Side-chain swaps in a minibinder for a TraR/DksA family regulator

The target, a TraR/DksA family transcriptional regulator from Photobacterium: MKHDIFSAEQLGKIKLVIIKAIDATKERIRNYDVSVCERDGYDQIDRANLEYDRNQNIILKNRDTIQLRSLETALVKIEQDPEDFGYCNSCGIEISLNRLFARPDSCYCLECMRIIEIKGKSNRLDACIN

The starting binder, 91 residues long: SSEDDERFIRRLIRLARRIRRNFGSRRHHPLMQRLFDRIDHLLRKLDDLNRSPSEDPRKKRRKRRKIIRRLALTRNALERLDEIEKEESSN

The two are predicted to dock like this:
């Protein structure tokens, strides 16, 4: 069944955006692992700097790991079920092309994101992955 | 399942008609008109699917389920926005 809103060409472009984002995210994750392997043997001043850098890498790696799962889910969706791709999980309306090109793993349209942020405490990354 | 789907569709149409009547008499969230248009589109798509005699029954059932799921999402959003607008009108 054809997609109701997006052409095959548009879906193809979004798929390429997803693939590029996955590759970039994997590269960032790999680079965080390399940064953690810094040499030891520093004095006490260097220990404070090293601990700060390690904590930053943990935060960034966790964020990107979640992002990678979200992007991989989007890739599976656009490949396996393209006619159902790009719809808001809250209202069922299509997510704009501009938003999909910027954030191809988006699960909500901008209007629903505004409503969710206004009404609730914003912890919405988990809703997208589900 | 088929009976449940028809009951759901009848209730959805009644709900949409009721909210649409009030929509013309009050201030409206821009998303509301898009939800009406989406419901109308999905209902037409469901009609087209039901009238397609040569479709593989398993494919037809899968497509029907997807349309019903999207209608349920749209119904929920419509109810939520209607509640928000009622709250604003009562203040």
């Amino acid at each position: 069944m054809k997609h109701d809103i997006f052409s095959a060409e548009q879906l193809g472009k979004i798929k390429l955006v997803i693939i590029k984002a996955i590759d970039a995210t994997k590269e960032r994750i790999r680079n965080y692992d390399v940064s953690v392997c810094e040499r030891d043997g520093y004095d006490q001043i260097d220990r404070a700097n090293l601990e700060y850098d390690r904590n930053q890498n943990i935060i960034l790696k966790n964020r990107d790991t979640i992002q990678l799962r979200s992007l991989e889910t989007a890739l599976v969706k656009i490949e396996q079920d393209p006619e159902d791709f790009g719809y808001c999980n809250s209202c069922g309306i299509e997510i704009s092309l501009n938003r999909l090109f910027a954030r191809p793993d988006s699960c909500y349209c901008l209007e629903c994101m505004r409503i969710i942020e206004i009404k609730g405490k914003s912890n919405r990354l988990d809703a997208c992955i589900n | 399942s088929s009976e449940d789907d028809e009951r759901f569709i009848r209730r959805l149409i009644r709900l949409a008609r009721r909210i649409r009547r009030n929509f013309g008499s009050r201030r409206h969230h821009p998303l509301m008109q898009r939800l009406f248009d989406r419901i109308d589109h999905l209902l037409r798509k469901l009609d087209d699917l039901n009238r397609s005699p040569s479709e593989d029954p398993r494919k037809k059932r899968r497509k029907r389920r997807k349309i019903i799921r999207r209608l349920a999402l749209t119904r929920n959003a419509l109810e939520r926005l209607d509640e928000i607008e009622k709250e604003e009108s009562s203040n």

The binder's second and third helices lie against a target loop running from Y87 to E94. Nearby, the target presents acidic side chains at D4, D81, E83 and D84, and E111 on a helix. Every structure and outcome here comes from computational prediction of the interface, with nothing measured. Each mutant is compared with the reference, the best design so far, and swaps always name binder residues.

1. Does K63H make this binder stickier to the target? Result: No, it is predicted to be about equally sticky. On helix 3, lysine rests against the target's M1, and histidine does the same. That contact seems not to need a full positive charge. The starting design remains the reference.

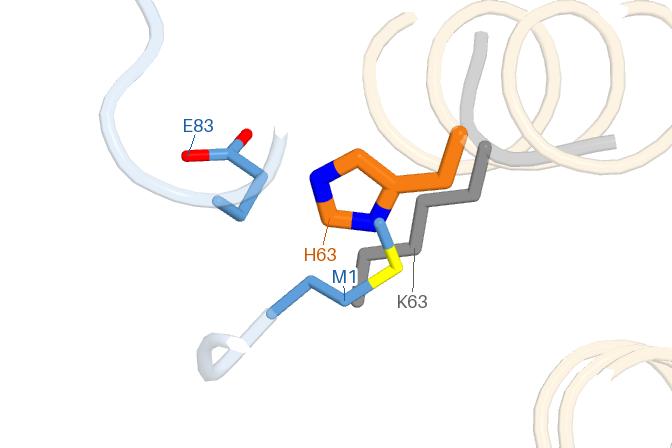
K63H near the target's M1 and E83, with the old side chain gray, the new one orange and target residues blue. Here and below, any dashes link polar atoms that lie close in one sampled model; a bond that most other predictions lack is treated as absent in the text.

2. How would you rate R62Q for affinity: positive, negative or null? Result: Null, most likely, in the prediction. Neither arginine nor glutamine at this helix 3 position keeps a steady contact with the target, so removing the charge apparently costs little. R62 stays.

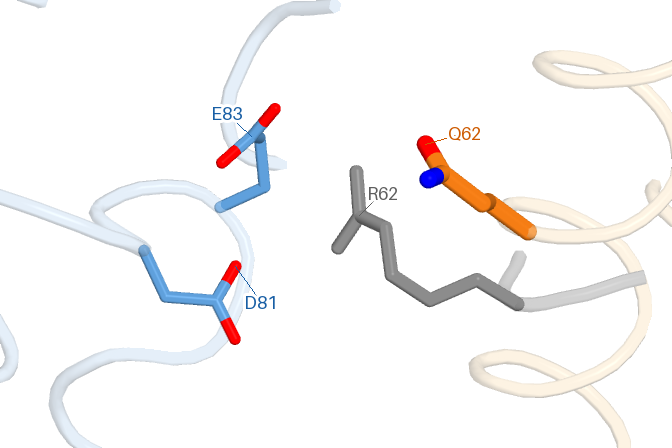
R62Q with the target's D81 and E83.

3. Consider L31H. Does it raise, lower or preserve binding? Result: It raises predicted binding. Both residues sit on helix 2 against the target's E111, but a polar imidazole may suit that acidic neighbor better than leucine does. The binder's L35 also gains contact with the target's C91, which could contribute. This mutant becomes the reference.

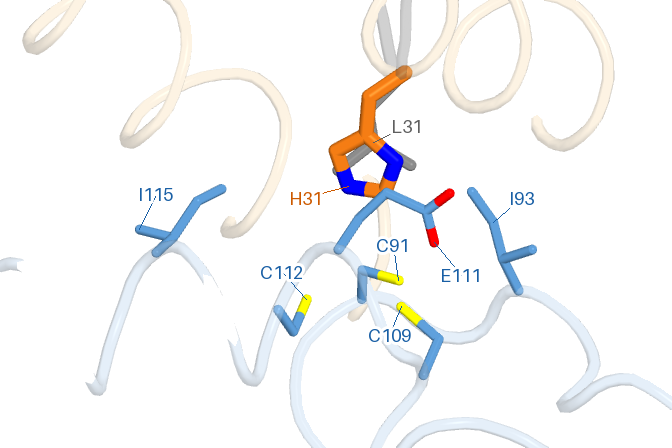
L31H among the target's C91, I93, C109, E111, C112 and I115.

4. Do A77P and R80F together make the binder stickier? Result: No, far less sticky by prediction, with no reliable bound arrangement. In the reference, A77 touches the target's C91, and R80 hydrogen-bonds to S90, including its backbone. Proline could distort helix 3, and phenylalanine cannot make those bonds. Either might be responsible, and both are dropped.

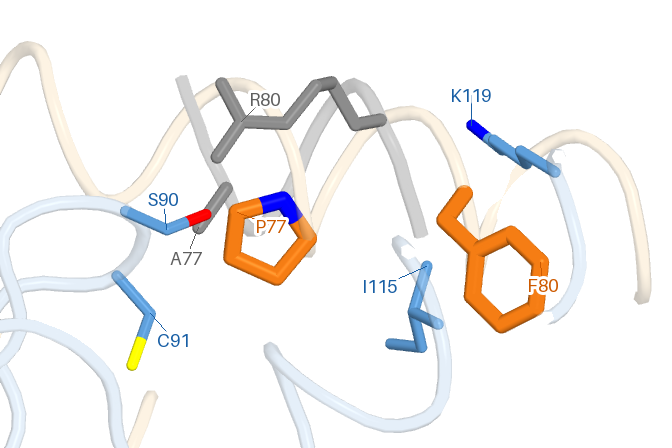
A77P and R80F with the target's S90, C91, I115 and K119.

5. Is T74V positive, negative or null for affinity? Result: Most likely null, as modelled. Threonine on helix 3 hydrogen-bonds to the backbone of the target's C91, while valine, similar in shape but without a hydroxyl, only grazes C91 and G92. Elsewhere, the binder's H31 gains contact with I93 and H41 with D4, while L35 loses I93 and R70 loses its bonds to D4 and E83. The gains may offset the losses. T74 stays.

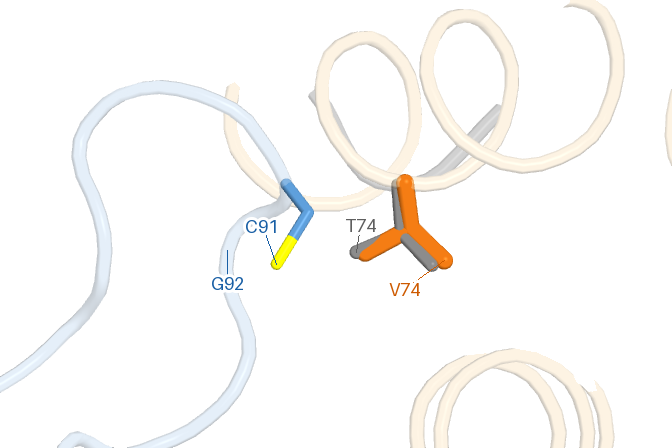
T74V beside the target's C91 and G92.

6. Take R80W. Does binding rise, fall or hold? Result: It is predicted to fall. Tryptophan gives up arginine's hydrogen bonds to the target's S90 and leans on I115 and K119 instead. The new packing apparently does not repay the lost polar anchor, so R80 is kept.

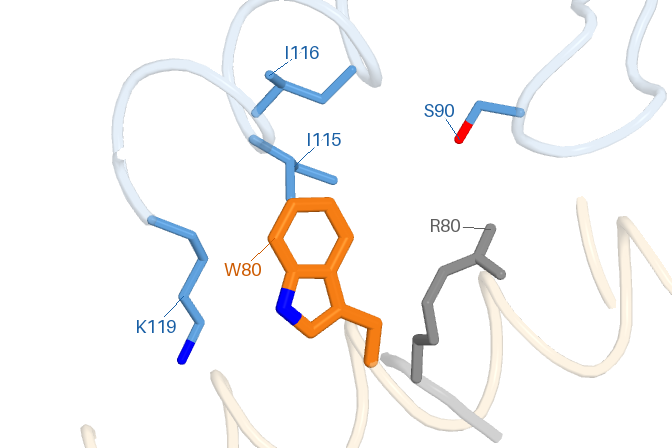
R80W with the target's S90, I115, I116 and K119.

7. Is the binder stickier with K45Y and L73F? Result: No, it is expected to be much less sticky, and the complex cannot be modelled with confidence. K45 on helix 2 forms a salt bridge with the target's D4, while L73 on helix 3 lies along N89, S90, C91 and G92. Tyrosine removes the charge, and phenylalanine may crowd the loop. We cannot separate these effects, and neither swap is kept.

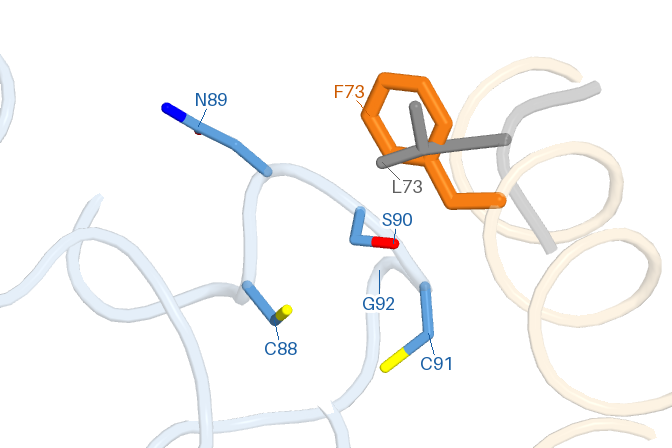
L73F, one of the two swaps, beside the target's C88 through G92.

8. How does L73E rate for affinity? Result: Strongly negative, most likely, with no dependable binding mode predicted. Leucine covers an uncharged stretch of the target loop. Glutamate would probably have to shed water there with no positive partner to compensate. The reference stands.

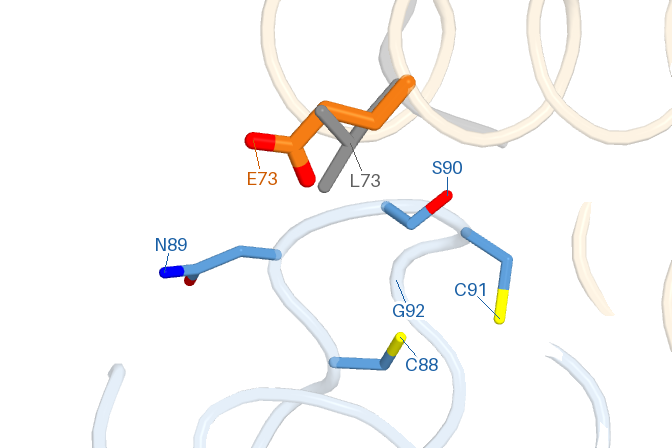
L73E beside the target's C88 through G92.

9. Consider L73I. Does it raise, lower or preserve binding? Result: It raises binding in the model. Leucine spreads across the target's N89 through G92, whereas isoleucine's contact narrows to C91. The contacts alone do not explain the gain, though a hydrophobic side chain branching closer to the backbone may fit more comfortably. I73 joins H31 in the reference.

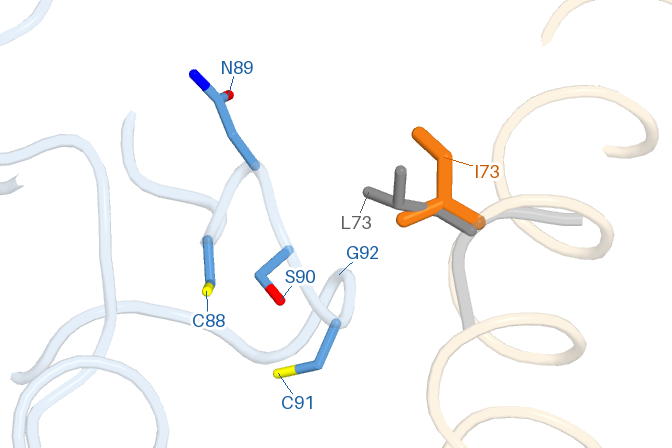
L73I with the target loop from C88 through G92.

10. Do L35H and R70H make the binder stickier? Result: No, far less sticky by prediction, leaving its placement uncertain. L35 on helix 2 nestles against the target's C91 and I93. R70 on helix 3 forms salt bridges with D4 and D84 and a hydrogen bond to the E83 backbone. Histidine is more polar than leucine, and shorter and less often charged than arginine, so either site could suffer. Both swaps are discarded.

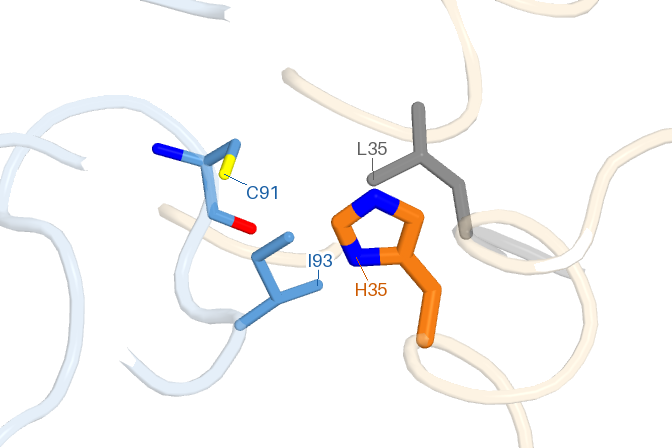
L35H, one of the two swaps, with the target's C91 and I93.

11. Would you call D48R positive, negative or null? Result: Probably null for predicted affinity. Reversing this helix 2 charge might seem useful near an acidic target, but neither side chain steadily reaches it. Elsewhere, the binder's H41 gains packing against D4 as K45 loses it, and R69 loses its salt bridge to D84, with little net effect. D48 stays.

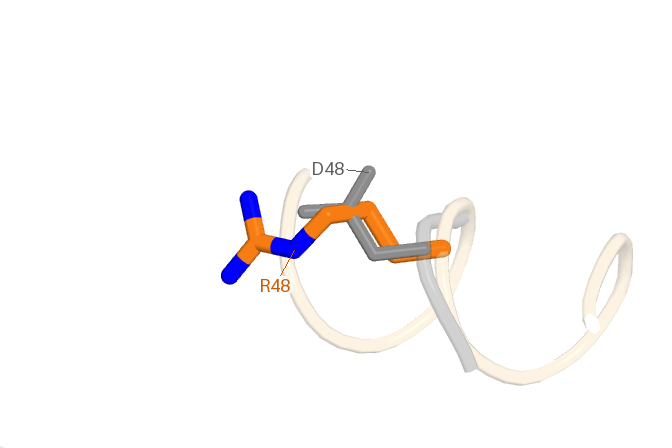
D48R, with no target residue close enough to be drawn.

12. Take L35Y with T74W. Is binding raised, lowered or preserved? Result: Predicted binding is sharply lowered, and no convincing complex emerges. The binder's L35 and T74 both meet the target's C91, one by packing and the other by a backbone hydrogen bond. Large rings may overfill this space, though the pair cannot tell us which matters more. The reference is unchanged.

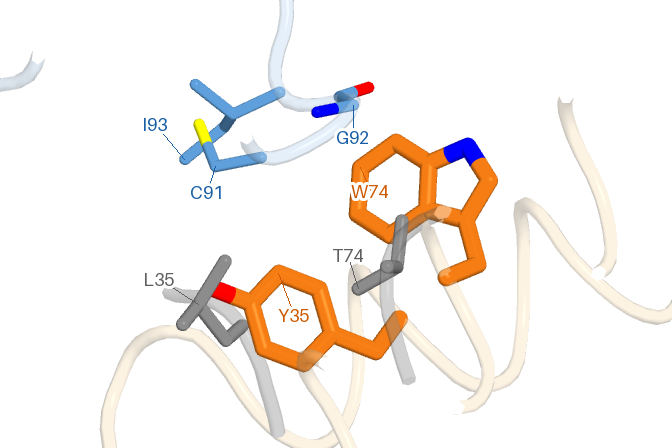
L35Y and T74W around the target's C91, G92 and I93.

13. Does K66Q make the binder stickier? Result: No, the prediction is less sticky. Lysine on helix 3 forms salt bridges with the target's D81 and E83, while neutral glutamine merely brushes E83 and D84. This acidic patch appears to reward positive charge at close range. K66 is retained.

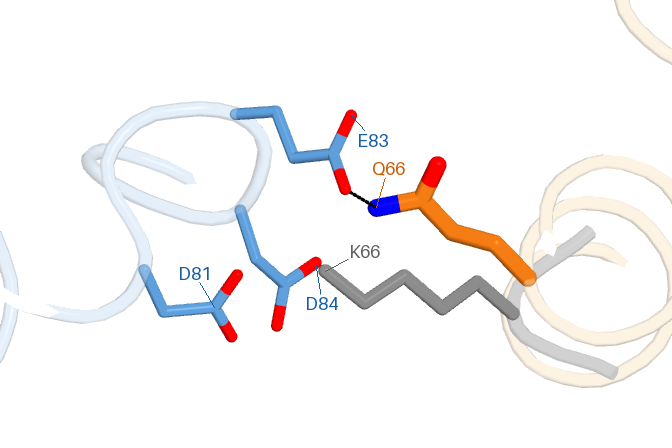
K66Q facing the target's D81, E83 and D84.

14. What is your rating of I73P for affinity? Result: Negative, most likely, as computed. Isoleucine's contact with the target's C91 gives way to faint contact along N89 through G92. Proline has less reach and lacks the backbone NH that helps hold a helix together, and both could matter. I73 remains.

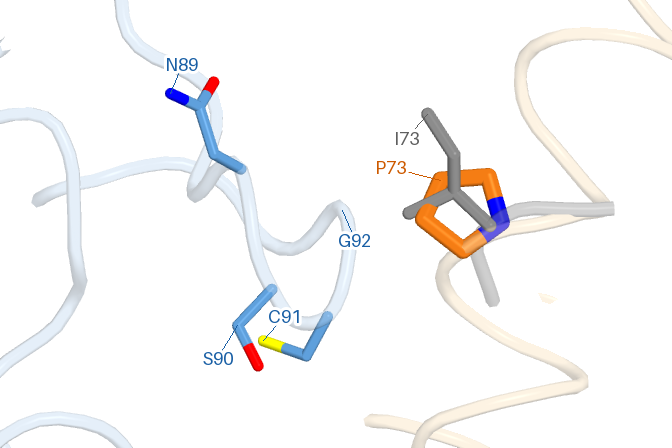
I73P beside the target's N89, S90, C91 and G92.

15. Consider R34N. Does it raise, lower or preserve binding? Result: It lowers predicted binding. Arginine on helix 2 lies against the target's I93 and pairs its charge with E94. Short, neutral asparagine loses the salt bridge and scarcely reaches I93. A new bridge from the binder's R62 to E83 seems insufficient to compensate, and R34 stays.

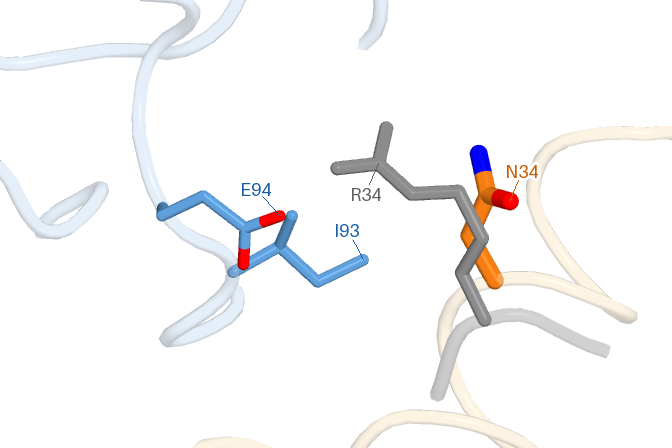
R34N with the target's I93 and E94.

16. Is the binder stickier with L35F? Result: No, it is predicted to be far less sticky, with no trustworthy docking. Phenylalanine is hydrophobic like leucine, so the trouble probably lies in fitting a broad, rigid ring against the target's C91 and I93. That would also fit the paired mutants carrying histidine or tyrosine here. L35 is kept.

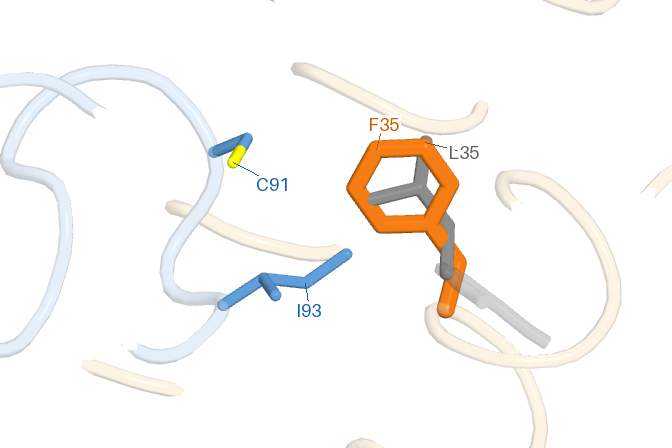
L35F against the target's C91 and I93.

17. Is I73N positive, negative or null for affinity? Result: Very negative, most likely, and the model finds no secure placement. Asparagine is close to isoleucine in size but puts a polar amide where a hydrocarbon meets the target's C91. Together with the glutamate mutant, this suggests that polarity is costly here even without charge. The reference stands.

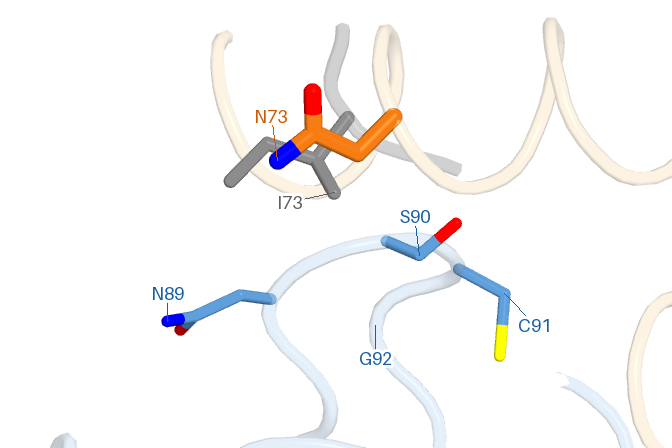
I73N with the target's N89, S90, C91 and G92.

18. Consider R38L with A77G. Is binding raised, lowered or preserved? Result: It is predicted to be raised. R38 on helix 2 forms a salt bridge with the target's D4, hydrogen-bonds to the G92 backbone and touches Y87 and I93. Leucine simply fits against G92 and I93. On helix 3, glycine trades alanine's C91 contact for a light touch on S90 and C91. The binder's R70 also gains contact with Y87 and loses its bridge to D84. Smaller side chains may let the loop settle more snugly, but neither swap can be credited alone. Both are carried forward.

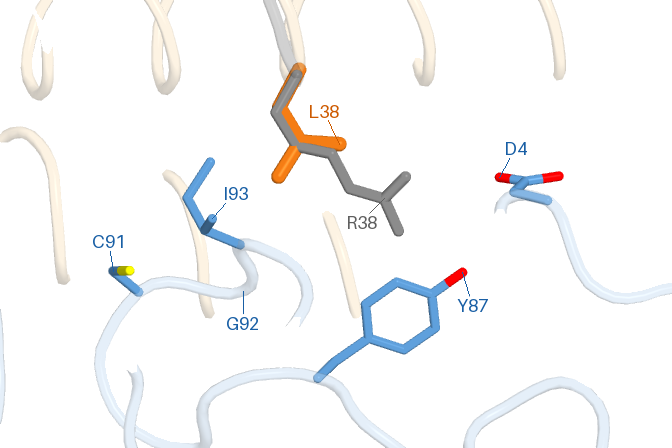
R38L, one of the two swaps, with the target's D4, Y87, C91, G92 and I93.

The best design overall carries L31H, R38L, L73I and A77G. It is predicted to bind far better than the starting design, with a confidently modelled interface.

Its sequence: SSEDDERFIRRLIRLARRIRRNFGSRRHHPHMQRLFDLIDHLLRKLDDLNRSPSEDPRKKRRKRRKIIRRLAITRNGLERLDEIEKEESSN

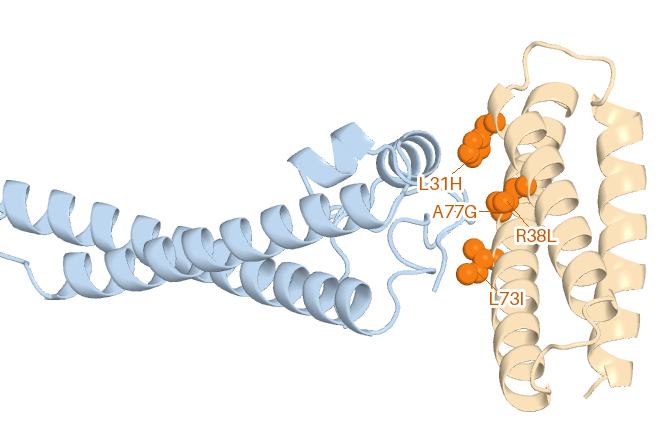
The final complex, with the target pale blue, the binder pale orange and side chains that differ from the start as orange spheres.

What does this target want from a binder? Against its C91, G92 and I93, the predictions favor compact aliphatic side chains: leucine at binder position 35 and isoleucine at 73. Leucine at 38 and glycine at 77 are favored as a pair. Beside the target's E111, histidine at 31 is preferred to leucine.

Around that center, the predictions favor long, positive side chains with partners in reach: the binder's R34 for E94, K66 for D81 and E83, and R80 for hydrogen bonds to S90. The binder's K45 and R70 also pair with D4, and R69 with D84, though none is tested alone. Positions 48, 62, 63 and 74 tolerate the single swaps tried. The things to avoid, by these predictions, are rings at 35, polar residues or proline at 73, aromatic replacements for R80, and neutral replacements for R34 or K66.